# Side-chain replacements at a nanobody interface with the head-to-tail stopper

Target, the head-to-tail stopper: MYLDDIELPADEAPPTAYEEITPHDFALGDIVWHFGMRLRIVTEPRETNHPKNEYSPTIAARAVIENWDDVKDFVGNLADVDSEGRRTWTVQGNGLARYSREVKA

Starting nanobody: EVKLVESGGGLVQPGGSLRLSCAASGFTISTYVVGWYRQTPGKQRDLVADISIRGNTNYGDSVKGRFTISRDNTKNTVYLQMNSLKPEDTAVYYCAATNQRDPADLYWGQGTQVTVSS

This is the structural model for those sequences.
């Protein structure tokens, strides 16, 4: 997933209580934020085979974009649609990647 | 061309200090999370320290309190200040960086040798 060619808002902290995590901390059902997308993880996170990451494996999962109307003008050409019609995004990264995971109040 | 160049390694006595630099060229470091790793022969590269784009830092247990990671986005450079060096810190030190816009991709520098010996 390449975002470098798209003008995006800054990857600011979410408006809710959160913790900064790496993809190695992903769990099914987590809500994570990335560049304004509110992303609910709906598949089990798994290691992927990424050639640049020999010493820091890439973890990936599929997520539903919960706030599609807020982000569709920025990510609409890159997001996927699943068999249920949901707008989805691959959340992924190596051990230096950062996501903001919502925490319960 | 995306490049990370480490410098500042060398030979130092136990208890000494070194400052490593990781200079980025061909891209702007400010949108990258940067980490320092170290490797001894026959072992994996172990995370030493990292710094997020928001400035949050993380350290390996064996270096906490002795090493400090920092970034200077105006110089497009990340630093690792290493104090109270021990023989166990002897390794090749690599910087690595990941753009949060493409967080699967991890870029590595060439490494710089640090040797702590009497």
């Amino acid at each position: 997933m390449y975002l470098d060619d798209i003008e995006l808002p800054a990857d600011e902290a979410p408006p809710t209580a959160y913790e900064e995590i790496t993809p190695h901390d992903f769990a099914l059902g987590d809500i994570v934020w990335h560049f304004g997308m509110r992303l609910r993880i709906v598949t089990e996170p798994r290691e992927t085979n990424h050639p640049k990451n020999e010493y820091s494996p890439t973890i990936a999962a599929r997520a539903v974009i919960e706030n599609w109307d807020d982000v569709k003008d920025f990510v609409g050409n890159l997001a996927d649609v699943d068999s249920e019609g949901r707008r989805t995004w691959t959340v992924q990264g190596n051990g230096l990647a950062r996501y903001s995971r919502e925490v319960k109040a | 061309e995306v490049k990370l160049v480490e410098s500042g390694g060398g030979l130092v006595q136990p208890g000494g200090s070194l400052r490593l630099s990781c200079a980025a060229s061909g891209f702007t470091i400010s949108t990258y999370v940067v980490g320092w790793y170290r490797q001894t022969p026959g072992k994996q590269r172990d995370l030493v320290a990292d710094i997020s784009i928001r400035g949050n830092t993380n350290y390996g247990d064996s270096v906490k309190g002795r090493f400090t990671i920092s970034r200077d986005n105006t110089k497009n450079t990340v630093y690792l200040q290493m104090n109270s060096l021990k023989p166990e810190d002897t390794a090749v030190y690599y910087c690595a960086a990941t753009n949060q816009r493409d967080p699967a991709d991890l870029y590595w520098g060439q490494g710089t040798q640090v040797t702590v010996s009497s």

In the starting complex, the binder's CDR3 lies across target residues Gln92 to Arg98 and reaches Phe35. CDR2 meets the target's acidic Asp11, Glu12 and Glu20, while the framework rests on its Tyr55. Numbering is sequential along each chain and follows no antibody scheme.

All structures and binding outcomes here are predicted, not measured. Each trial modifies the baseline, the best design up to that point.

## CDR3 and CDR2 around target Asn94 and Arg98

Thr98Val replaces a CDR3 threonine that sits against target Asn94 and hydrogen-bonds to it. Swapping in valine is predicted to leave a far weaker binder. The variant cannot be placed reliably on the target. Valine is nearly the same size as threonine, so the missing hydroxyl is the likely cause.

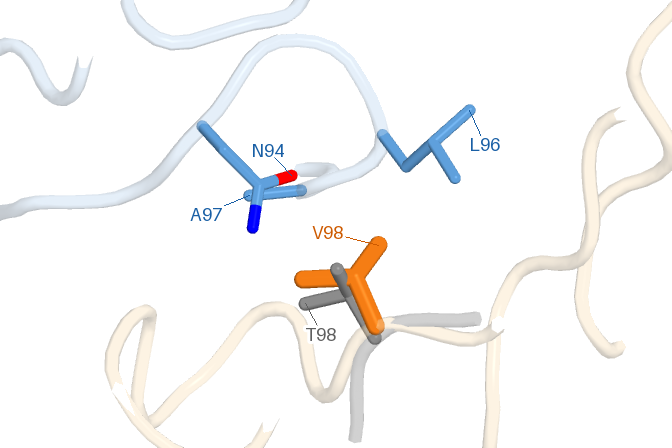
Thr98Val overlaid on the earlier pose, with the old side chain gray, the new one orange and target Asn94, Leu96 and Ala97 blue. In every panel, a dashed line is a polar contact in that particular model; the text follows the consensus of the predictions, so the two can differ.

Ser52Gly+Asn99Ser alters a CDR2 serine that grazes target Glu20 and Arg98, and a CDR3 asparagine hydrogen-bonded to target Asp4. Introduced together, they compromise the computed affinity. No dependable binding mode emerges. A lost hydrogen bond or a looser CDR2 could be responsible, but the two effects cannot be separated.

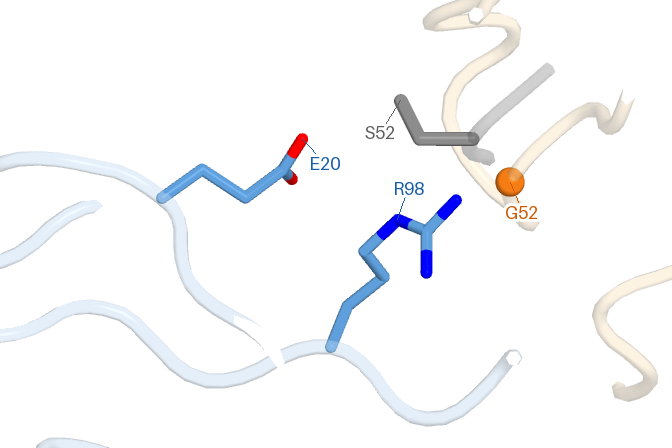
Ser52Gly beside target Glu20 and Arg98.

Ala104Gly+Leu106Val shortens two CDR3 side chains. Ala104 touches target Gln92 and bonds through its backbone to Asn53, while Leu106 lies on target Asn94 and Leu96. The modelled interaction loses strength against the baseline. Gly104 only skims the surface and Val106 meets target Lys52 and Asn53 instead, suggesting that the pair fits less snugly.

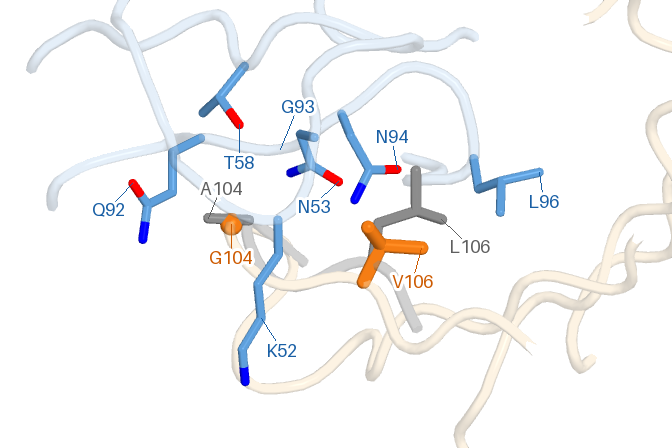
Ala104Gly+Leu106Val near target Lys52, Asn53, Gln92, Asn94 and Leu96.

Asp50Asn neutralizes a CDR2 residue that contacts target Leu96 and forms a salt bridge with Arg98. This pushes predicted binding sharply downward, and the binder's position becomes uncertain. Because the amide keeps roughly the shape of the carboxylate, the negative charge is probably what matters.

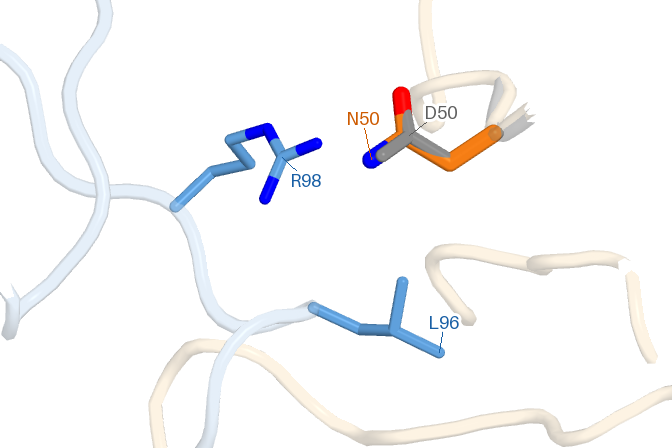
Asp50Asn overlaid on the earlier pose, with target Leu96 and Arg98.

Pro103Tyr replaces a CDR3 proline that nestles against target Gly93 and Ala97 while its backbone hydrogen-bonds to Asn94. The replacement leaves a much weaker binder in the prediction. There is no trustworthy pose to inspect, but a bulky ring may be hard to accommodate where the backbones run so close.

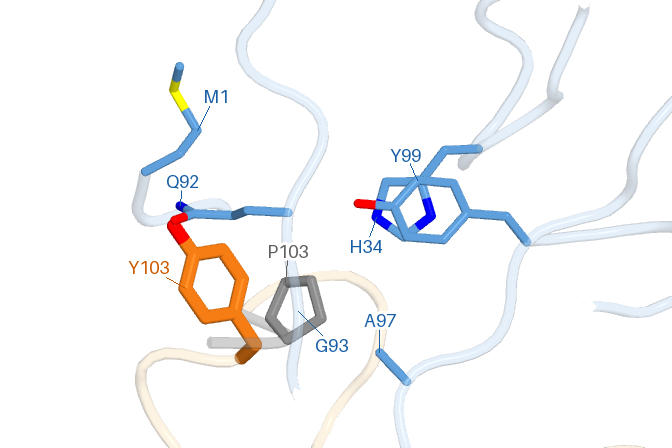
Pro103Tyr overlaid on the earlier pose, near target His34, Gly93, Ala97 and Tyr99.

Asp50Thr+Arg54Lys changes both the partner of target Arg98 and a well-connected CDR2 arginine. On the target, that arginine pairs with Glu20, touches Ala13, and hydrogen-bonds to Ser100 and the backbone of Asp11 and Glu12. The computed outcome is a greatly destabilized complex with no well-defined arrangement. Threonine lacks the charge and lysine lacks arginine's spread of hydrogen-bond donors, so either could contribute.

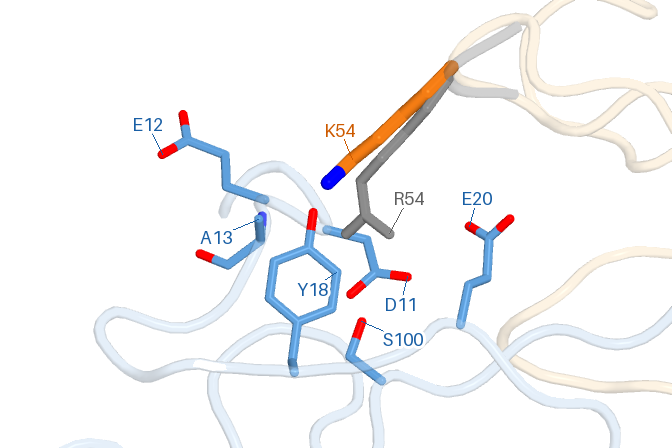
Arg54Lys overlaid on the earlier pose, near target Asp11, Glu12, Glu20 and Ser100.

## The CDR3 tip at target Phe35 and Gln92

Arg101Trp+Asp102Tyr is again made on the starting design. Binder Arg101 lies against target Leu3 and Phe35 and bonds to the Ile6 backbone, while binder Asp102 hardly reaches target Tyr2. Swapping in the pair is expected to yield a stronger binder, which becomes the baseline.

Trp101 settles among target Leu3, Leu8, Phe35, Met37, Phe74 and Trp89, whereas Tyr102 stays peripheral. Binder Gln100 gains a hydrogen bond to target Asp11 and loses contact with Ala97. An indole plausibly suits this hydrophobic patch better than a charged group, though this trial alone cannot assign the credit.

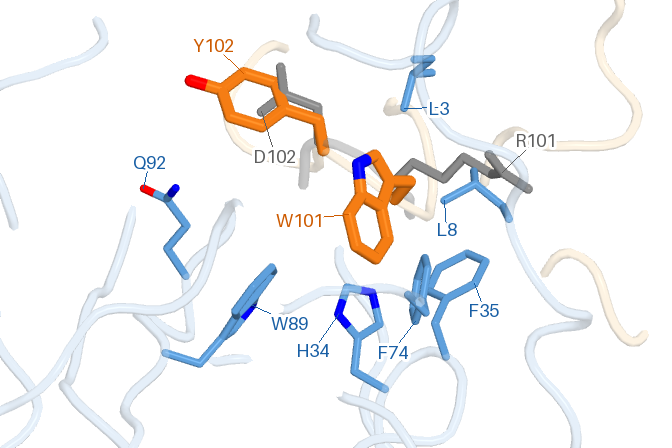
Arg101Trp+Asp102Tyr with target Leu3, Leu8, Phe35, Phe74 and Trp89.

Ala104Thr enlarges a residue that now makes only glancing contact with target Asn53, Thr58, Gln92 and Asn94. Introduced into the binder, it improves predicted affinity and is carried forward. Thr104 presses against target Gln92, and the backbones of binder Thr104 and Leu106 both hydrogen-bond to target Asn53. The branched side chain may seat this stretch more firmly.

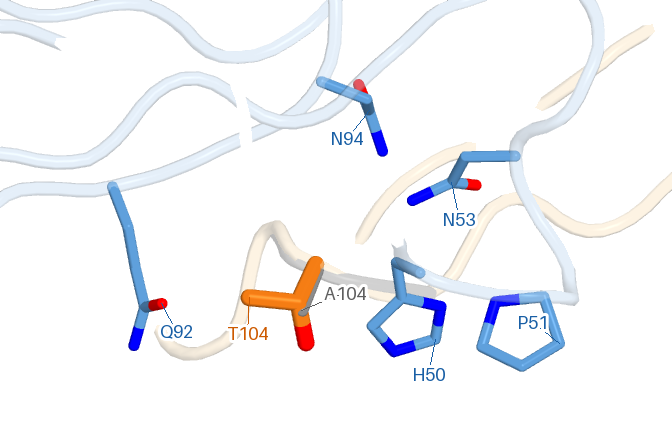
Ala104Thr near target His50, Asn53, Gln92 and Asn94.

## The base of CDR2

Asp50Leu puts a hydrophobic side chain in place of the carboxylate that touches target Leu96 and pairs with Arg98. The variant's computed interaction is weaker than the baseline's. The binder adopts a different pose, with Leu50 against target Phe35 and Phe74, which suggests that the salt bridge helps set its orientation.

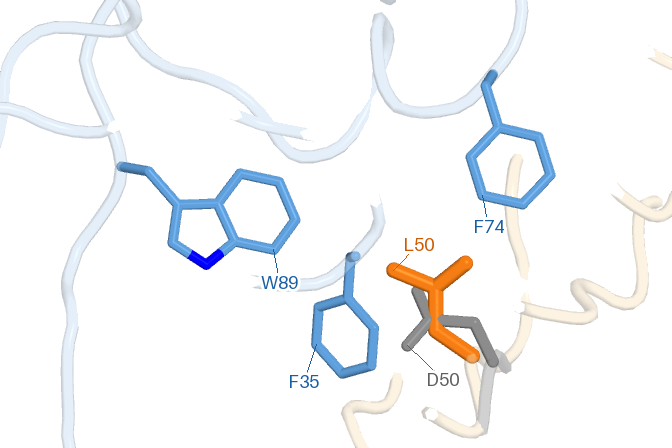
Asp50Leu with target Phe35, Phe74 and Trp89, the old binder overlaid on the new pose.

Asp50Val substitutes a smaller hydrophobe for the same partner of target Arg98. Predicted binding moves downward. The pose again differs, bringing Val50 to target Phe35 and Phe74. Every neutral residue tried here, alone or in a pair, fares worse, consistent with a need for the charge.

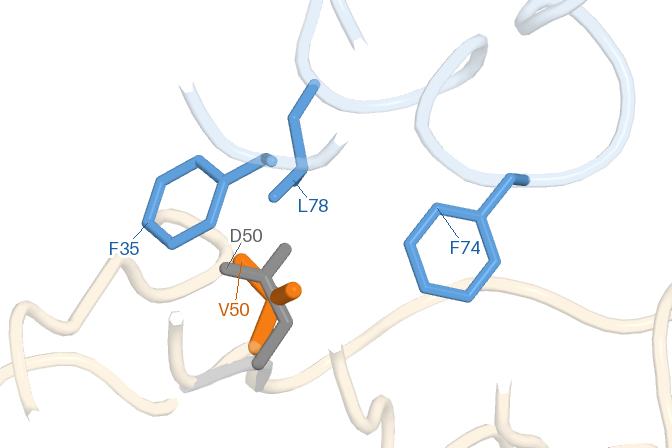
Asp50Val with target Phe35, Phe74 and Leu78, the old binder overlaid on the new pose.

## Side chains along CDR3 and CDR2

Trp101Arg removes the indole from among target Leu8, Phe35, Met37, Phe74 and Trp89, with binder Tyr102 retained. The reversal leaves a weaker binder as modelled. Of those partners, arginine keeps only Leu8 and Phe35. This isolates a contribution from Trp101, probably its broader hydrophobic coverage.

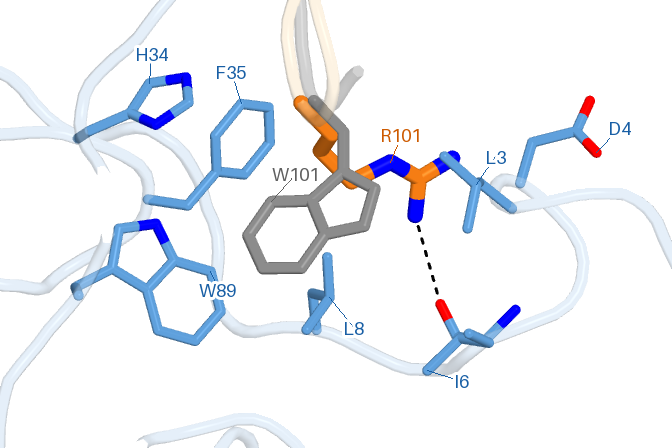
Trp101Arg near target Leu3, Leu8, Phe35 and Trp89.

Thr104Gly strips the side chain from a residue that leans on target Gln92 and bonds through its backbone to Asn53. The predicted outcome is a less stable complex. Gly104 makes backbone hydrogen bonds to target Asn53 and Asn94 but gives up the Gln92 packing. Threonine's bulk, or its restraint of the loop, appears to be worth more.

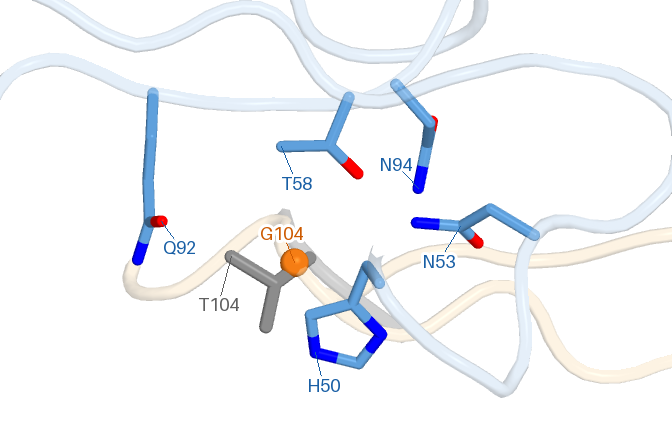
Thr104Gly near target Asn53, Gln92 and Asn94.

Ile53Phe alters a CDR2 residue that just brushes target Asp11. Swapping in phenylalanine is expected to weaken the binder. The ring lies on Asp11 and binder Trp101 gains contact with target His34, but binder Arg54 leaves target Ala13 and binder Gln100 loses its backbone bond to His34. The larger ring may unsettle more useful interactions.

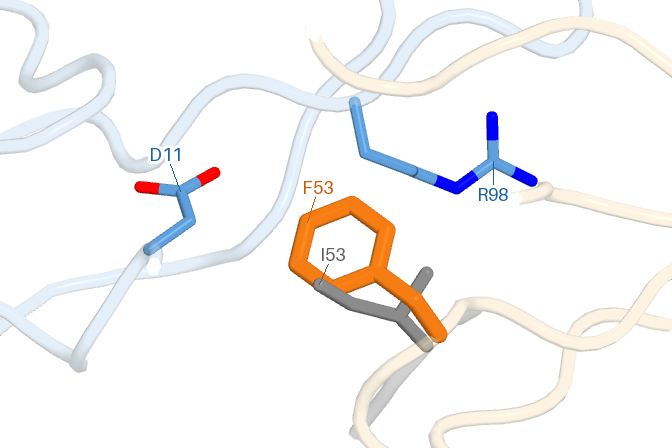
Ile53Phe with target Asp11 and Arg98.

Thr98Leu replaces the CDR3 threonine that hydrogen-bonds to target Asn94 and now also contacts Leu96. Introducing leucine severely compromises predicted affinity, and no reliable placement results. Both valine and leucine lack the hydroxyl, which supports the inference that the bond to Asn94 is central.

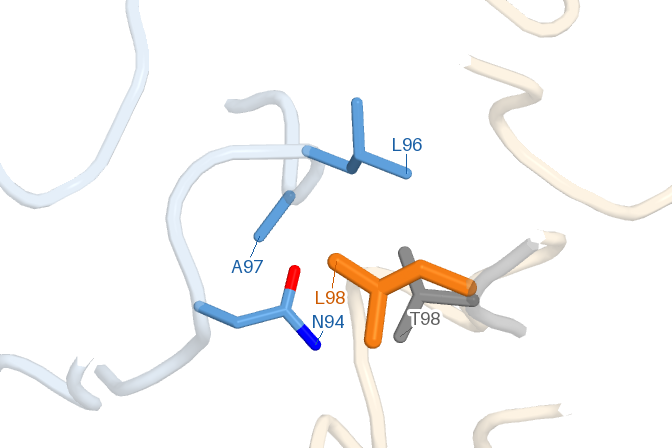
Thr98Leu overlaid on the earlier pose, with target Asn94, Leu96 and Ala97.

Asn56Arg lengthens a CDR2 residue that touches and hydrogen-bonds to target Glu20. The modelled interaction loses strength relative to the baseline. Arg56 stays against Glu20 and forms a salt bridge with it, so the contacts do not explain the loss.

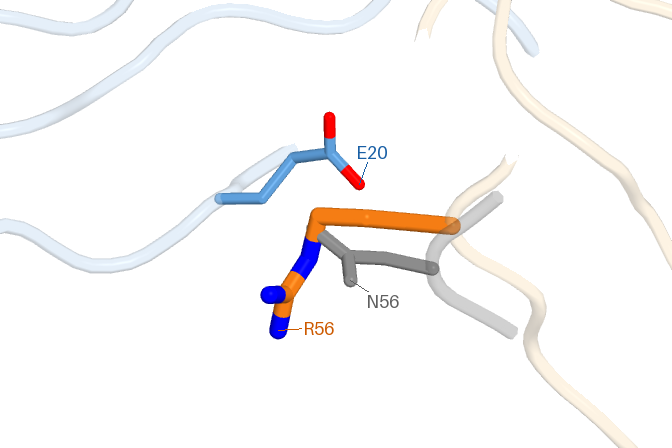
Asn56Arg beside target Glu20.

Ser52Thr+Ala96Met enlarges a CDR2 serine, now hydrogen-bonded to target Glu20, and a CDR3 alanine at the fringe of target Leu96. Together they drive computed binding steeply downward. Thr52 meets target Arg98 and Met96 meets target Leu96, but the pose shifts. Binder Asn56 no longer packs against target Glu20, and binder Gln100 and Pro103 each lose a hydrogen bond, to target Asp11 and Asn94 respectively. Added bulk at either position may displace the loops.

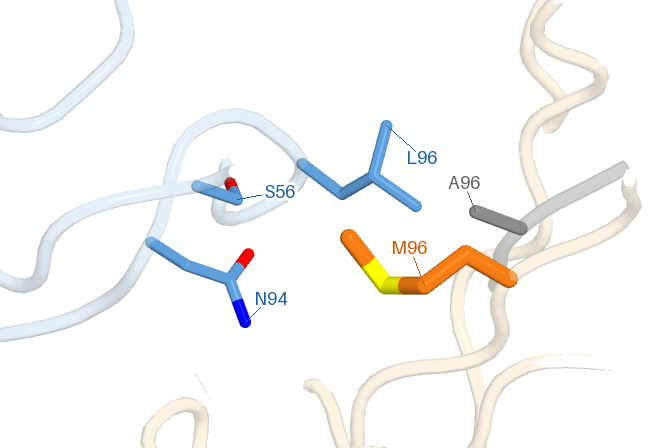
Ala96Met with target Ser56, Asn94 and Leu96.

Pro103Thr changes the residue that sits on target Gly93 and Ala97 and pairs its backbone with Asn94. The replacement leaves a stronger predicted binder and joins the baseline. Thr103 keeps the Asn94 bonds and the Ala97 contact, and adds a hydrogen bond to the backbone of target Gln92.

Binder Thr98 also reaches target Ala97, although binder Asp105 loses its bonds to target His50 and Asn94, and binder Leu106 its bond to target Asn53. Threonine seems compact enough to fit where tyrosine does not, while offering donors that proline lacks.

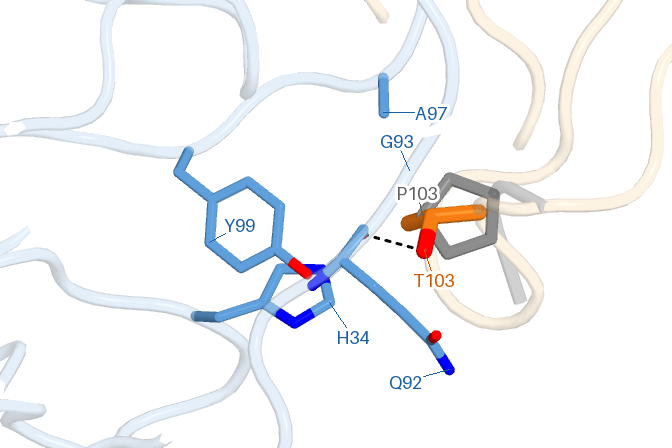
Pro103Thr near target Gln92, Gly93 and Ala97.

## CDR1 and CDR3 near the target's N terminus

Phe27Pro alters a CDR1 residue with no persistent target contact. The computed stability of the complex is essentially unchanged, and the baseline keeps Phe27. Pro27 likewise makes no lasting contact, though binder Leu106 picks up target Leu96. This position probably contributes little to the interface.

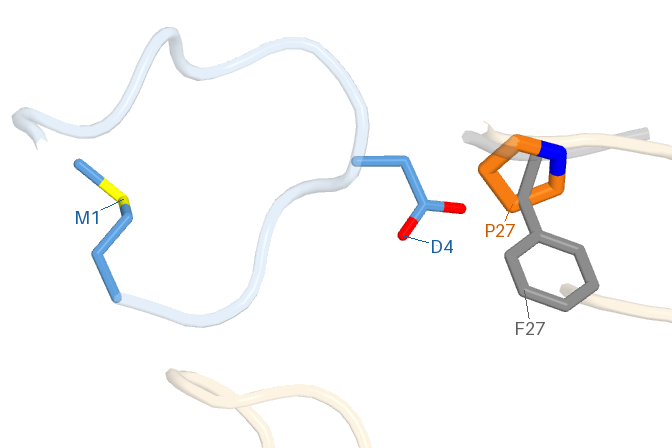
Phe27Pro with target Met1 and Asp4.

Trp101Arg, now alongside Thr103, replaces the ring that contacts target Leu8, Phe35, Phe74 and Trp89. Swapping in arginine is predicted to give a weaker binder. Arg101 retains only target Leu8 and Phe35. Binder Leu106 gains target Leu96, while binder Thr98 and Gln100 lose their packing against target Ala97 and Asp11 respectively. Reduced coverage of the aromatic patch is again the likely reason.

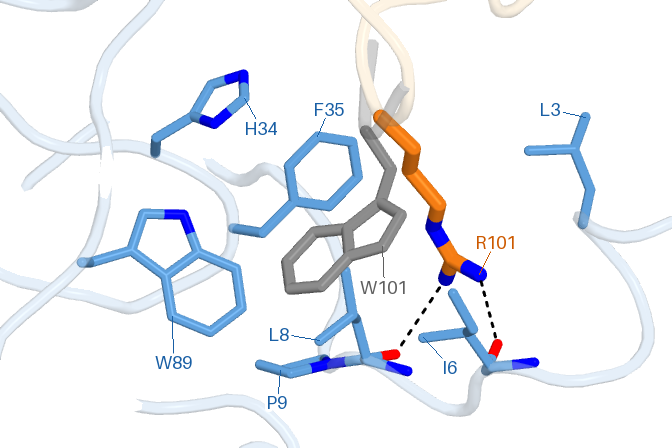
Trp101Arg near target Ile6, Leu8, Phe35 and Trp89.

## The whole interface

The best design carries Arg101Trp+Asp102Tyr+Pro103Thr+Ala104Thr. Its interface is modelled with confidence, and it is predicted to bind far better than the starting nanobody.

Final sequence: EVKLVESGGGLVQPGGSLRLSCAASGFTISTYVVGWYRQTPGKQRDLVADISIRGNTNYGDSVKGRFTISRDNTKNTVYLQMNSLKPEDTAVYYCAATNQWYTTDLYWGQGTQVTVSS

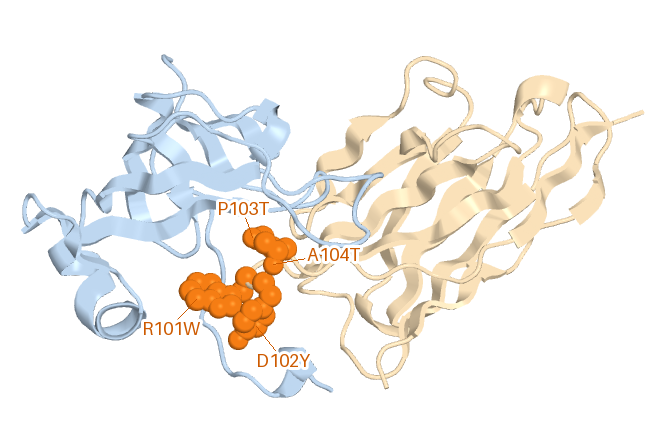
The final complex, with the target pale blue, the binder pale orange and side chains that differ from the start as orange spheres.

The predictions favor a binder that combines a hydrophobic anchor with closely fitted polar contacts. In CDR3, they favor tryptophan at 101 to cover target Leu8, Phe35, Phe74 and Trp89. Compact threonines suit positions 98, 103 and 104, the first bonding to target Asn94, the second bonding to the Gln92 backbone and the third resting against Gln92. The contribution of binder Tyr102 remains unresolved.

In CDR2, the predictions favor a negative charge at 50 opposite target Arg98. They also support keeping Ser52, Arg54 and Asn56 around target Glu20, although 52 and 54 are tested only in paired replacements. They disfavor neutral residues at binder position 50, aliphatic ones at 98, aromatic rings at 53 or 103, arginine at 56 or 101, glycine at 104, and enlarging 52 and 96 together.